Side-chain choices in a minibinder for a Fulvivirga response regulator

The target is a two-component response regulator from Fulvivirga, possibly a single domain of the full protein. Its binding site spans helices and neighboring loops, combining hydrophobic side chains with polar and charged ones.

Target sequence: MLVDDNEIDIFINQKILEFNRFAKKLLTFNSGRTALDYLGSSALEDLPEVIFLDLNMPVIDGFRFLYEFSKFPEKIKKKSSIVILTSSDNLRDKEKVKVNVDVIQFLSKPLNDQKVDKIRMMLQKV

Starting minibinder, 92 residues: SEEEARIHADYPLKQERLGLTYQVGQGALAKFTARVRAEKAKVPPGSPLDRKLNRQLAQLRRYSRKAAAQLPKNKADLHRDFLRDLREARSQ

The two are predicted to dock like this:
């Protein structure tokens, strides 16, 4: 799942993920609200294994998204791992997400092969 | 070791993939740029929508330049990861 309000960022990162065959199904959302609605209303089998989340979104930013996600039932939260994917290189933002147990990695935009490989390896570990 | 052999086999494939991923990204940027230019041709010059489309074109150019500047850094990172992985595998 990609969650980002910038359609250029969605398009580019979607093509990189598709080329790398990262996922069999790739969902894109241009707002935090619509992504949260999907997560709250979908069957567990339809939930993404990975959520790439932008921090800088209008209305519901990435930090508000993380707060709302933390309120979901544990069975939903265990299904999905959150990767922060943002243009913000701000150390303050990185420190804020570092303490969030649902976030597995903080990455800068755009994705590349090494970033994709790192996430793929993290998800394969038991 | 088996791990060491795997690292040696993977490195050339990762090098080729890095180049192909860059080309895919530049191709995607070119496609998006063509779409914005086509939409711009339908809009009165200087209109608010025309200004938005010009901002999108500027963002696409910045993305392309940034990706081109990042490619040698990504190649260097790949090589550094390769050497580190070999060193760790040899110490096992």
């Amino acid at each position: 799942m990609l969650v980002d309000d910038n359609e250029i960022d969605i398009f580019i990162n979607q093509k990189i993920l598709e080329f790398n065959r990262f996922a069999k199904k790739l969902l894109t959302f241009n707002s935090g609200r619509t992504a949260l609605d999907y997560l709250g209303s979908s069957a567990l089998e339809d939930l993404p294994e990975v959520i790439f989340l932008d921090l800088n979104m209008p209305v519901i930013d990435g930090f508000r998204f993380l707060y709302e996600f933390s309120k979901f039932p544990e069975k939903i939260k265990k299904k999905s791992s959150i990767v922060i994917l943002t243009s913000s290189d701000n150390l303050r933002d990185k420190e804020k997400v570092k303490v969030n147990v649902d976030v597995i990695q903080f990455l800068s935009k755009p994705l590349n092969d090494q970033k994709v490989d790192k996430i793929r390896m993290m998800l394969q570990k038991v | 070791s088996e791990e060491e052999a795997r690292i040696h086999a993977d490195y050339p494939l990762k090098q080729e993939r890095l180049g192909l991923t860059y080309q895919v990204g530049q191709g995607a940027l070119a496609k998006f740029t063509a779409r914005v230019r086509a939409e711009k041709a339908k809009v009165p010059p200087g209109s608010p929508l025309d200004r938005k489309l010009n901002r999108q074109l500027a963002q696409l150019r910045r993305y392309s330049r940034k990706a081109a500047a990042q490619l040698p850094k990504n190649k260097a990172d790949l090589h550094r990861d390769f050497l580190r992985d070999l060193r760790e595998a040899r110490s096992q």

On the target, Ile8, Phe11, Ile12, Ile16 and Phe19 supply much of the nonpolar surface, while Glu7, Asp9, Asp113 and Asp117 supply negative charge. The binder meets them with helices 1 and 2. Each candidate carries one substitution and is compared with the parent sequence, meaning the best design so far. All structures and binding effects here are computed, and it would take experiments to confirm them.

Problem: What does L20S, in binder helix 1, do to binding?

Solution: It is predicted to weaken binding greatly. Binder Leu20 rests against target Phe19, and with serine the complex has no reliable modelled arrangement. A small polar side chain probably leaves the aromatic ring uncovered. The parent sequence stays.

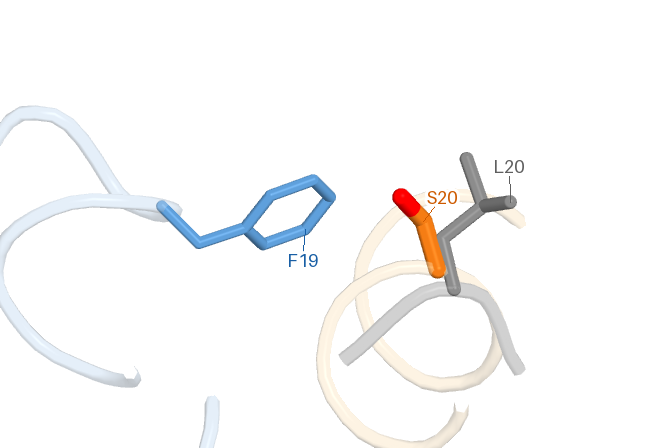
L20S is overlaid on the parent pose beside target Phe19, with the old side chain gray, the new one orange and the target residue blue. Throughout, dashed lines are the polar contacts of just the one model drawn; the description keeps to bonds found in a majority of the models.

Problem: How does V24S, one turn along the helix, compare?

Solution: This candidate is predicted to bind far worse and is dropped. Binder Val24 lies against target Lys15 and Phe19, whereas the serine version cannot be placed with confidence. Valine likely suits both the ring and the hydrocarbon stem of the lysine better than a hydroxyl does.

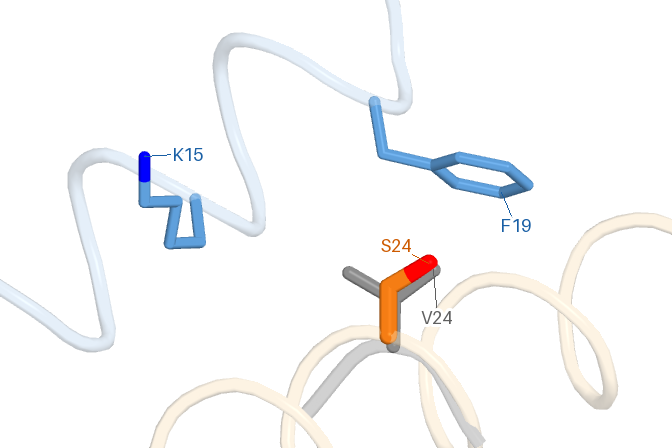
V24S is overlaid on the parent pose with target Lys15 and Phe19.

Problem: What follows from A28W in helix 1?

Solution: Weaker binding is predicted, so alanine remains. Binder Ala28 fits against target Phe11 and Lys15. Tryptophan may be too bulky for so close an approach, although its own contacts are uncertain.

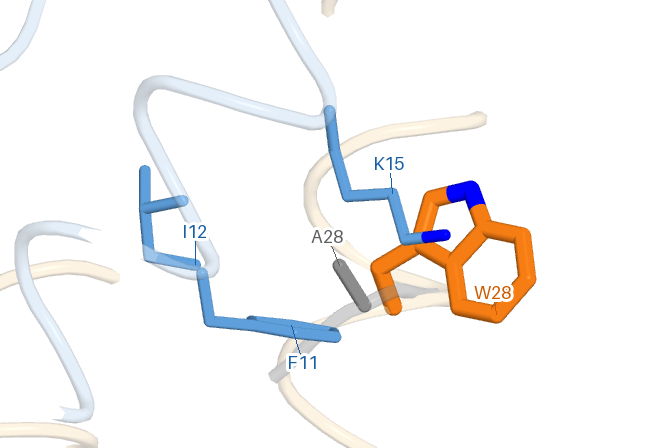
A28W appears with target Phe11, Ile12 and Lys15.

Problem: How does a candidate with L20K fare?

Solution: It is predicted to bind worse and is set aside. No dependable structure shows whether lysine inherits the contact between binder Leu20 and target Phe19. The penalty is smaller than with serine, perhaps because lysine's long carbon chain partly imitates leucine.

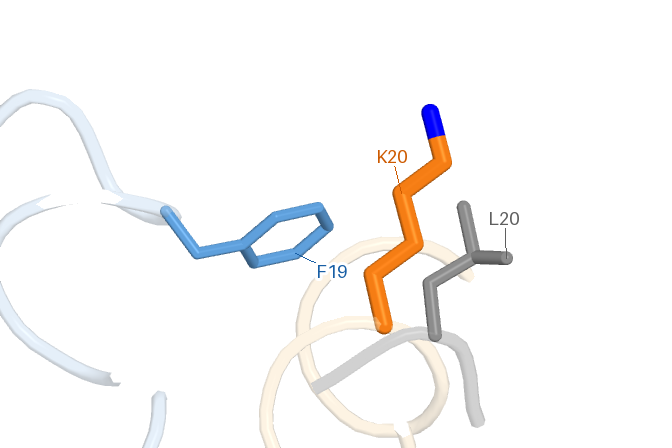
L20K is superimposed on the parent pose next to target Phe19.

Problem: What is the effect of T21K in helix 1?

Solution: The substitution is predicted to weaken binding sharply. Binder Thr21 nestles against target Ile16, Phe19 and Asp113 and hydrogen-bonds to that aspartate. Lysine offers a complementary charge, yet yields no convincing complex, suggesting that it is too long for this spot. Threonine stays.

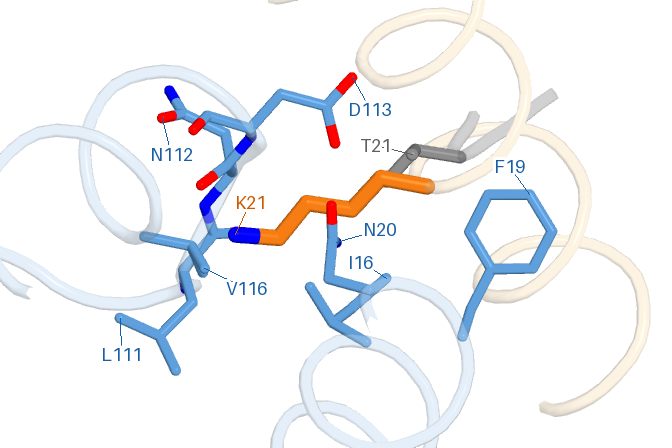
T21K is overlaid on the parent pose among target residues including Ile16, Phe19, Asn20 and Asp113.

Problem: Does K14N, earlier in helix 1, alter binding?

Solution: The candidate is predicted to bind worse and is not kept. Binder Lys14 has no persistent target contact, and the asparagine version docks uncertainly, so contacts do not explain the result. Longer-range attraction to the target's acidic residues may be lost.

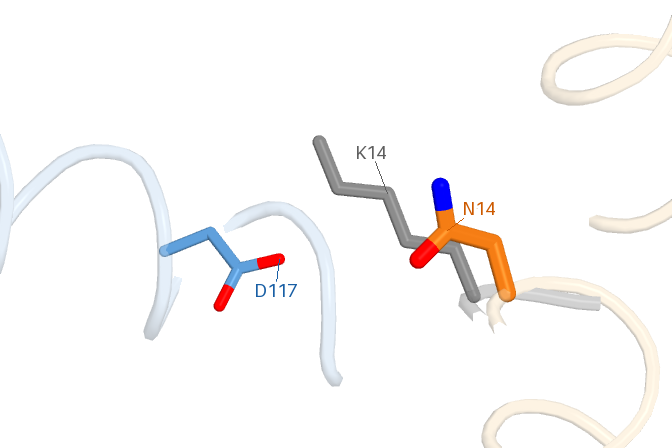
K14N is shown with target Asp117.

Problem: What happens with R17D in helix 1?

Solution: Binding is predicted to be far weaker. Binder Arg17 forms salt bridges with target Asp113 and Asp117 and a hydrogen bond to Asn20, despite the nearby positive charge of target Arg120. Aspartate gives no trustworthy arrangement, plausibly because it turns attraction to the two carboxylates into repulsion. Arginine is retained.

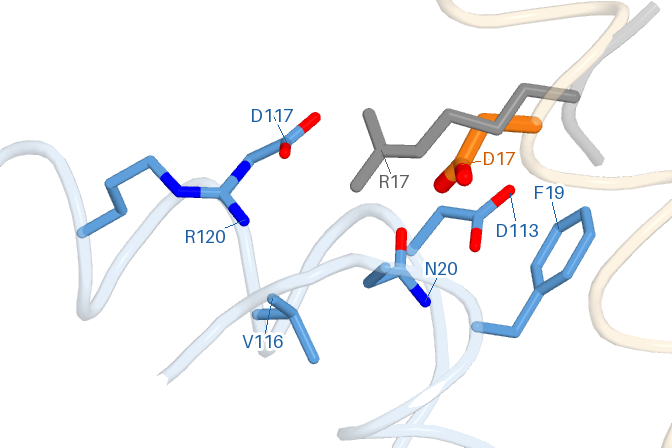
R17D is laid over the parent pose near target Asn20, Asp113, Asp117 and Arg120.

Problem: How does Q70D, in binder helix 2, compare?

Solution: It is predicted to strengthen binding greatly, and this candidate becomes the parent sequence. Neither Gln70 nor Asp70 holds a steady contact with the target, and binder Tyr63 loses its packing against target Pro110, so the contacts offer no explanation. An effect on the binder's own shape or charge balance is possible.

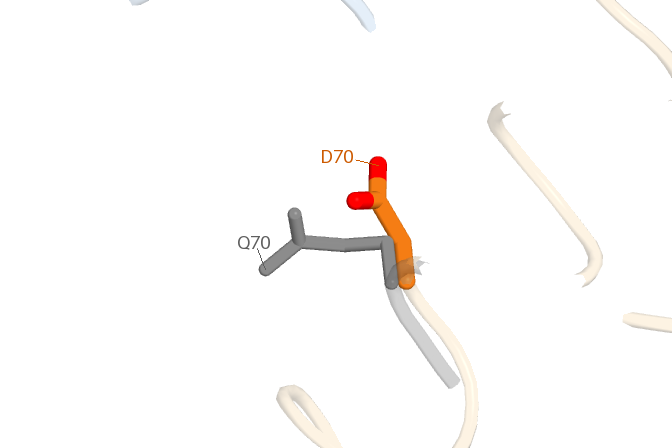
Q70D is shown with no target residue near enough to draw.

Problem: What does F32Y, in helix 1, do to binding?

Solution: Predicted binding is essentially unchanged, and phenylalanine stays. Binder Phe32 touches target Glu7, Ile8 and Phe11. Tyrosine keeps the latter two, while binder Val24 loses contact with target Lys15. The shared ring appears to do the useful work, with no net benefit from the hydroxyl.

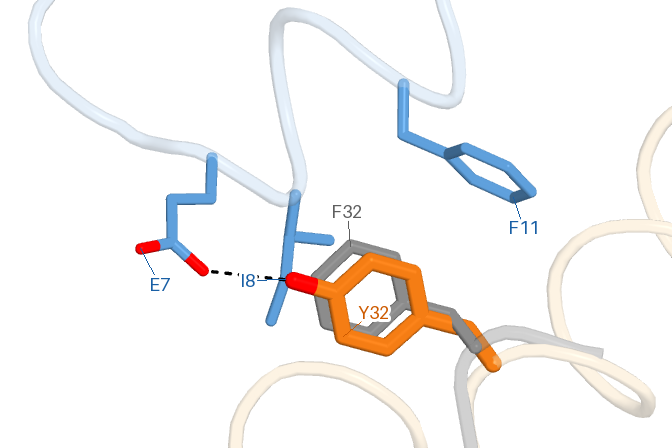
F32Y appears beside target Glu7, Ile8 and Phe11.

Problem: What is the effect of K31E in helix 1?

Solution: The candidate is predicted to bind about as well as the parent sequence, which stands. Binder Lys31 has no lasting target contact here, while glutamate leans on target Phe11. Tolerance of a charge reversal suggests that charge matters little at this position, and an added contact need not bring a gain.

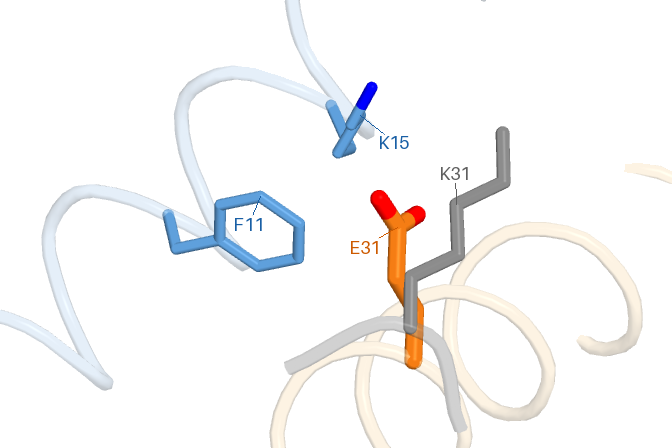
K31E is drawn with target Phe11 and Lys15.

Problem: How does a candidate with Q56H in helix 2 fare?

Solution: It is predicted to bind much worse and is discarded. Binder Gln56 hydrogen-bonds to target Glu7 and packs against Ile8. Histidine preserves the packing but loses the hydrogen bond, and binder Val24 also loses its contact with target Lys15. The rigid ring probably cannot place a donor where glutamine's flexible side chain does.

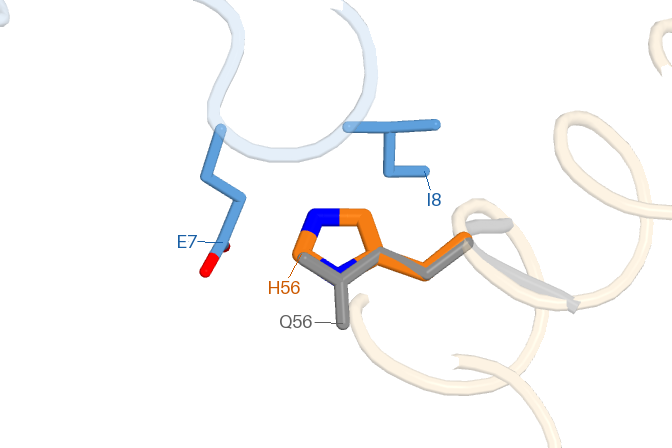
Q56H is shown next to target Glu7 and Ile8.

Problem: What follows from Q59F, one turn along helix 2?

Solution: A large weakening of binding is predicted, so glutamine stays. In the current parent sequence, binder Gln59 hydrogen-bonds to target Asn6 and rests on Ile8. Phenylalanine's placement is unresolved, but it cannot replace that amide hydrogen bond and may crowd this polar edge of the site.

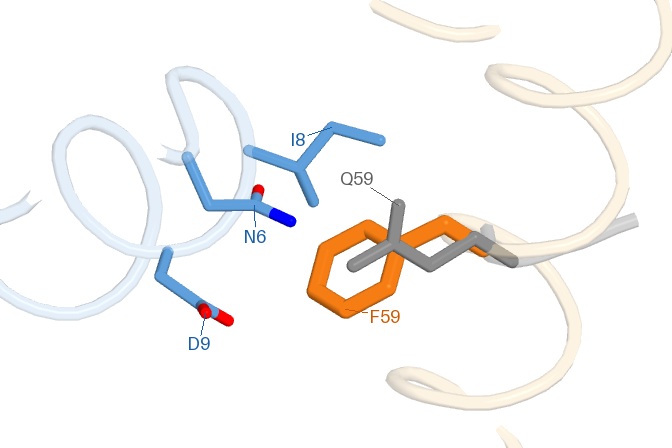
Q59F is overlaid on the parent pose with target Asn6, Ile8 and Asp9.

Problem: What happens with L18T in helix 1?

Solution: This substitution is predicted to strengthen binding and joins Q70D in the parent sequence. Binder Leu18 hydrogen-bonds to target Asp113 through its backbone. Thr18 also bonds to Asp113, and its small, hydroxyl-bearing side chain may suit the acidic surroundings better.

Other contacts shift too. Binder Thr21 gains a hydrogen bond to target Asn20 and packing against Asn112 but leaves Phe19. Binder Tyr63 reaches target Ile12, while binder Arg17 gives up its packing and salt bridge with target Asp113. The benefit may come from this wider adjustment.

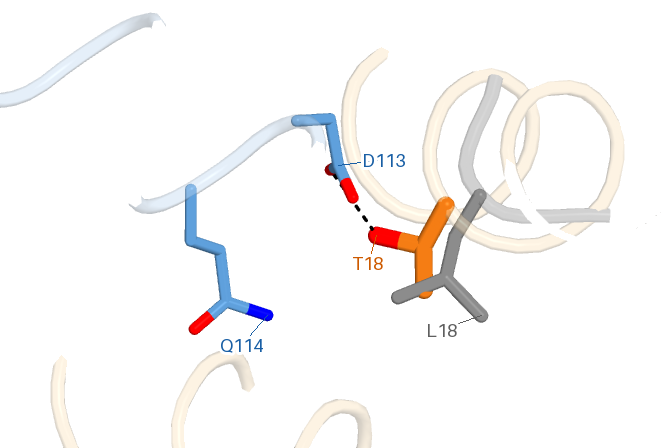
L18T appears with target Asp113 and Gln114.

Problem: Does L29A, in helix 1, alter binding?

Solution: The candidate is predicted to bind better and becomes the parent sequence. Binder Leu29 packs against target Ile12, which alanine only grazes. However, binder Val24 now meets target Ile16, binder Ala28 meets target Ile12, and binder Lys31 meets target Phe11. Removing bulk may let helix 1 settle closer, outweighing binder Tyr63's loss of packing against target Ile8 and of its hydrogen bond to Asp9.

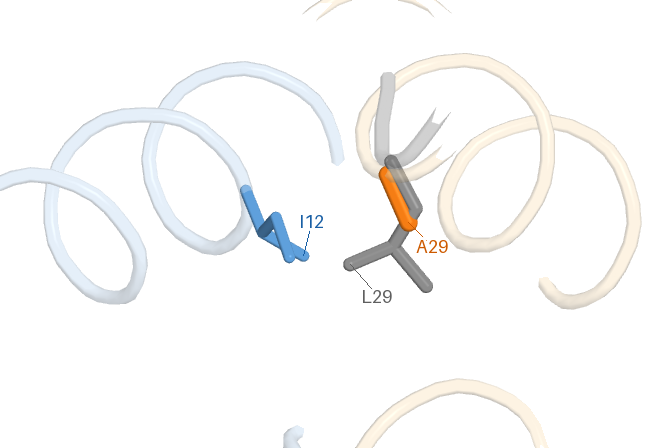
L29A is shown beside target Ile12.

Problem: How does R17H compare with this parent sequence?

Solution: It is predicted to weaken binding severely and is not adopted. Binder Arg17 still forms a salt bridge with target Asp117, while the histidine candidate finds no well-defined position. Histidine is shorter and mostly neutral, so this result and R17D both suggest a need for positive charge with a long reach.

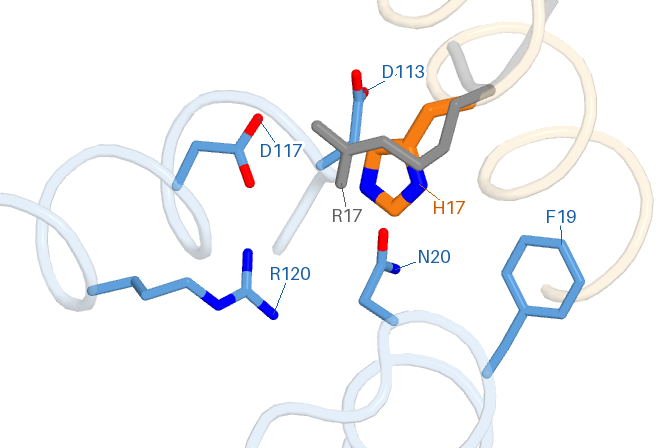
R17H is superimposed on the parent pose near target Asp113, Asp117 and Arg120.

Problem: What is the effect of L20A?

Solution: Much worse binding is predicted, and leucine remains. Binder Leu20 still covers target Phe19, whereas alanine gives no reliable complex. Alanine and serine both carry large penalties and lysine a lesser one, which suggests that the side chain needs length as well as nonpolar character.

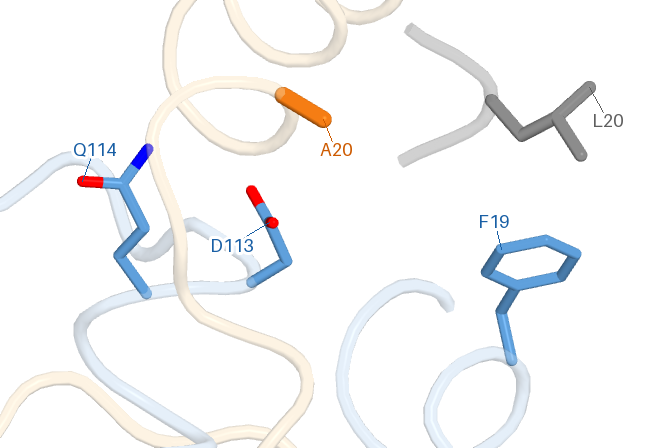
L20A is laid over the parent pose with target Phe19, Asp113 and Gln114.

Problem: How does a candidate with F32L fare?

Solution: It is predicted to bind about equally well and is not carried forward. Leucine keeps binder Phe32's contacts with target Ile8 and Phe11 but not Glu7, and binder Lys31 no longer touches target Phe11. Together with F32Y, this suggests that hydrophobic bulk suffices here, with or without a ring.

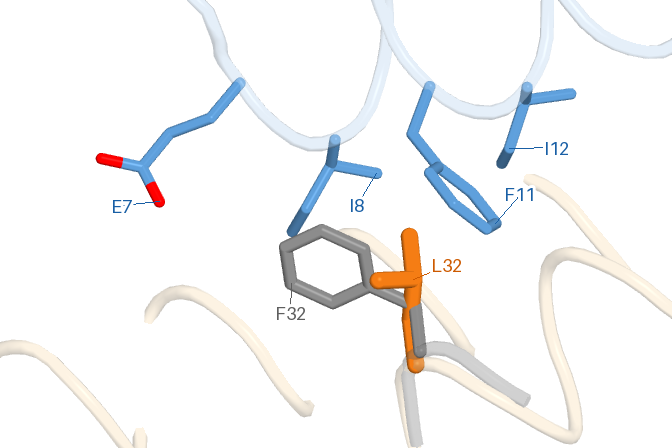
F32L is drawn among target Glu7, Ile8, Phe11 and Ile12.

Problem: What does R35Y, in helix 1, do to binding?

Solution: No appreciable change in binding is predicted, so the parent sequence stays. Binder Arg35 only brushes target Phe11, and tyrosine makes no consistent contact. The position probably lies too near the rim for this exchange to matter.

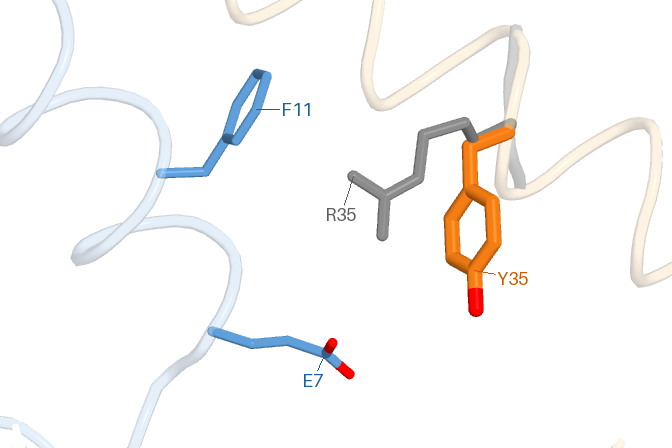
R35Y appears with target Glu7 and Phe11.

The best design overall combines L18T, L29A and Q70D. It is predicted to bind far better than the starting minibinder, and its interface is modelled with confidence.

Final sequence: SEEEARIHADYPLKQERTGLTYQVGQGAAAKFTARVRAEKAKVPPGSPLDRKLNRQLAQLRRYSRKAAADLPKNKADLHRDFLRDLREARSQ

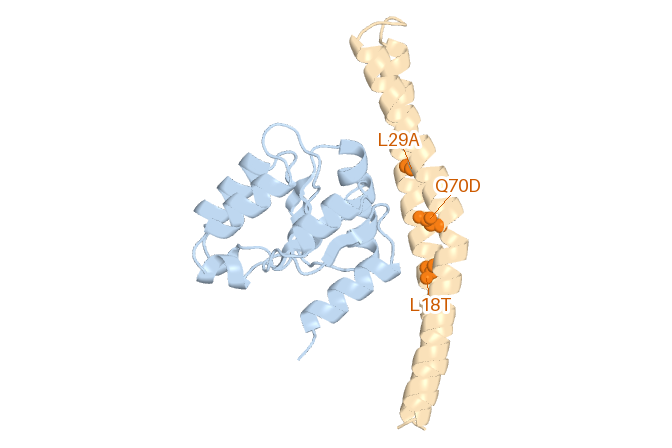
The final complex shows the target in pale blue and the binder in pale orange, with side chains that differ from the start as orange spheres.

The predictions favor a binder whose helix 1 fits closely along the target's hydrophobic surface. Binder Leu20 and Val24 provide nonpolar cover for target Phe19, small alanines at positions 28 and 29 appear to leave room near target Phe11 and Ile12, and a sizeable hydrophobic residue at position 32 covers target Ile8 and Phe11.

Around that core, they favor well-placed polar groups. Binder Arg17 reaches target Asp117, and compact threonines at positions 18 and 21 hydrogen-bond to target Asp113 and Asn20, respectively. On helix 2, binder Gln56 bonds to target Glu7, and binder Gln59 to target Asn6 and Asp9. Binder Lys14 and Asp70 are also preferred, although direct contacts do not show why, while positions 31 and 35 tolerate the substitutions tried.

The predictions argue against shrinking binder position 20 or making it polar, putting serine at 24, placing long or bulky side chains at 21 or 28, removing the positive charge at 17, and exchanging the glutamines at 56 and 59 for rings.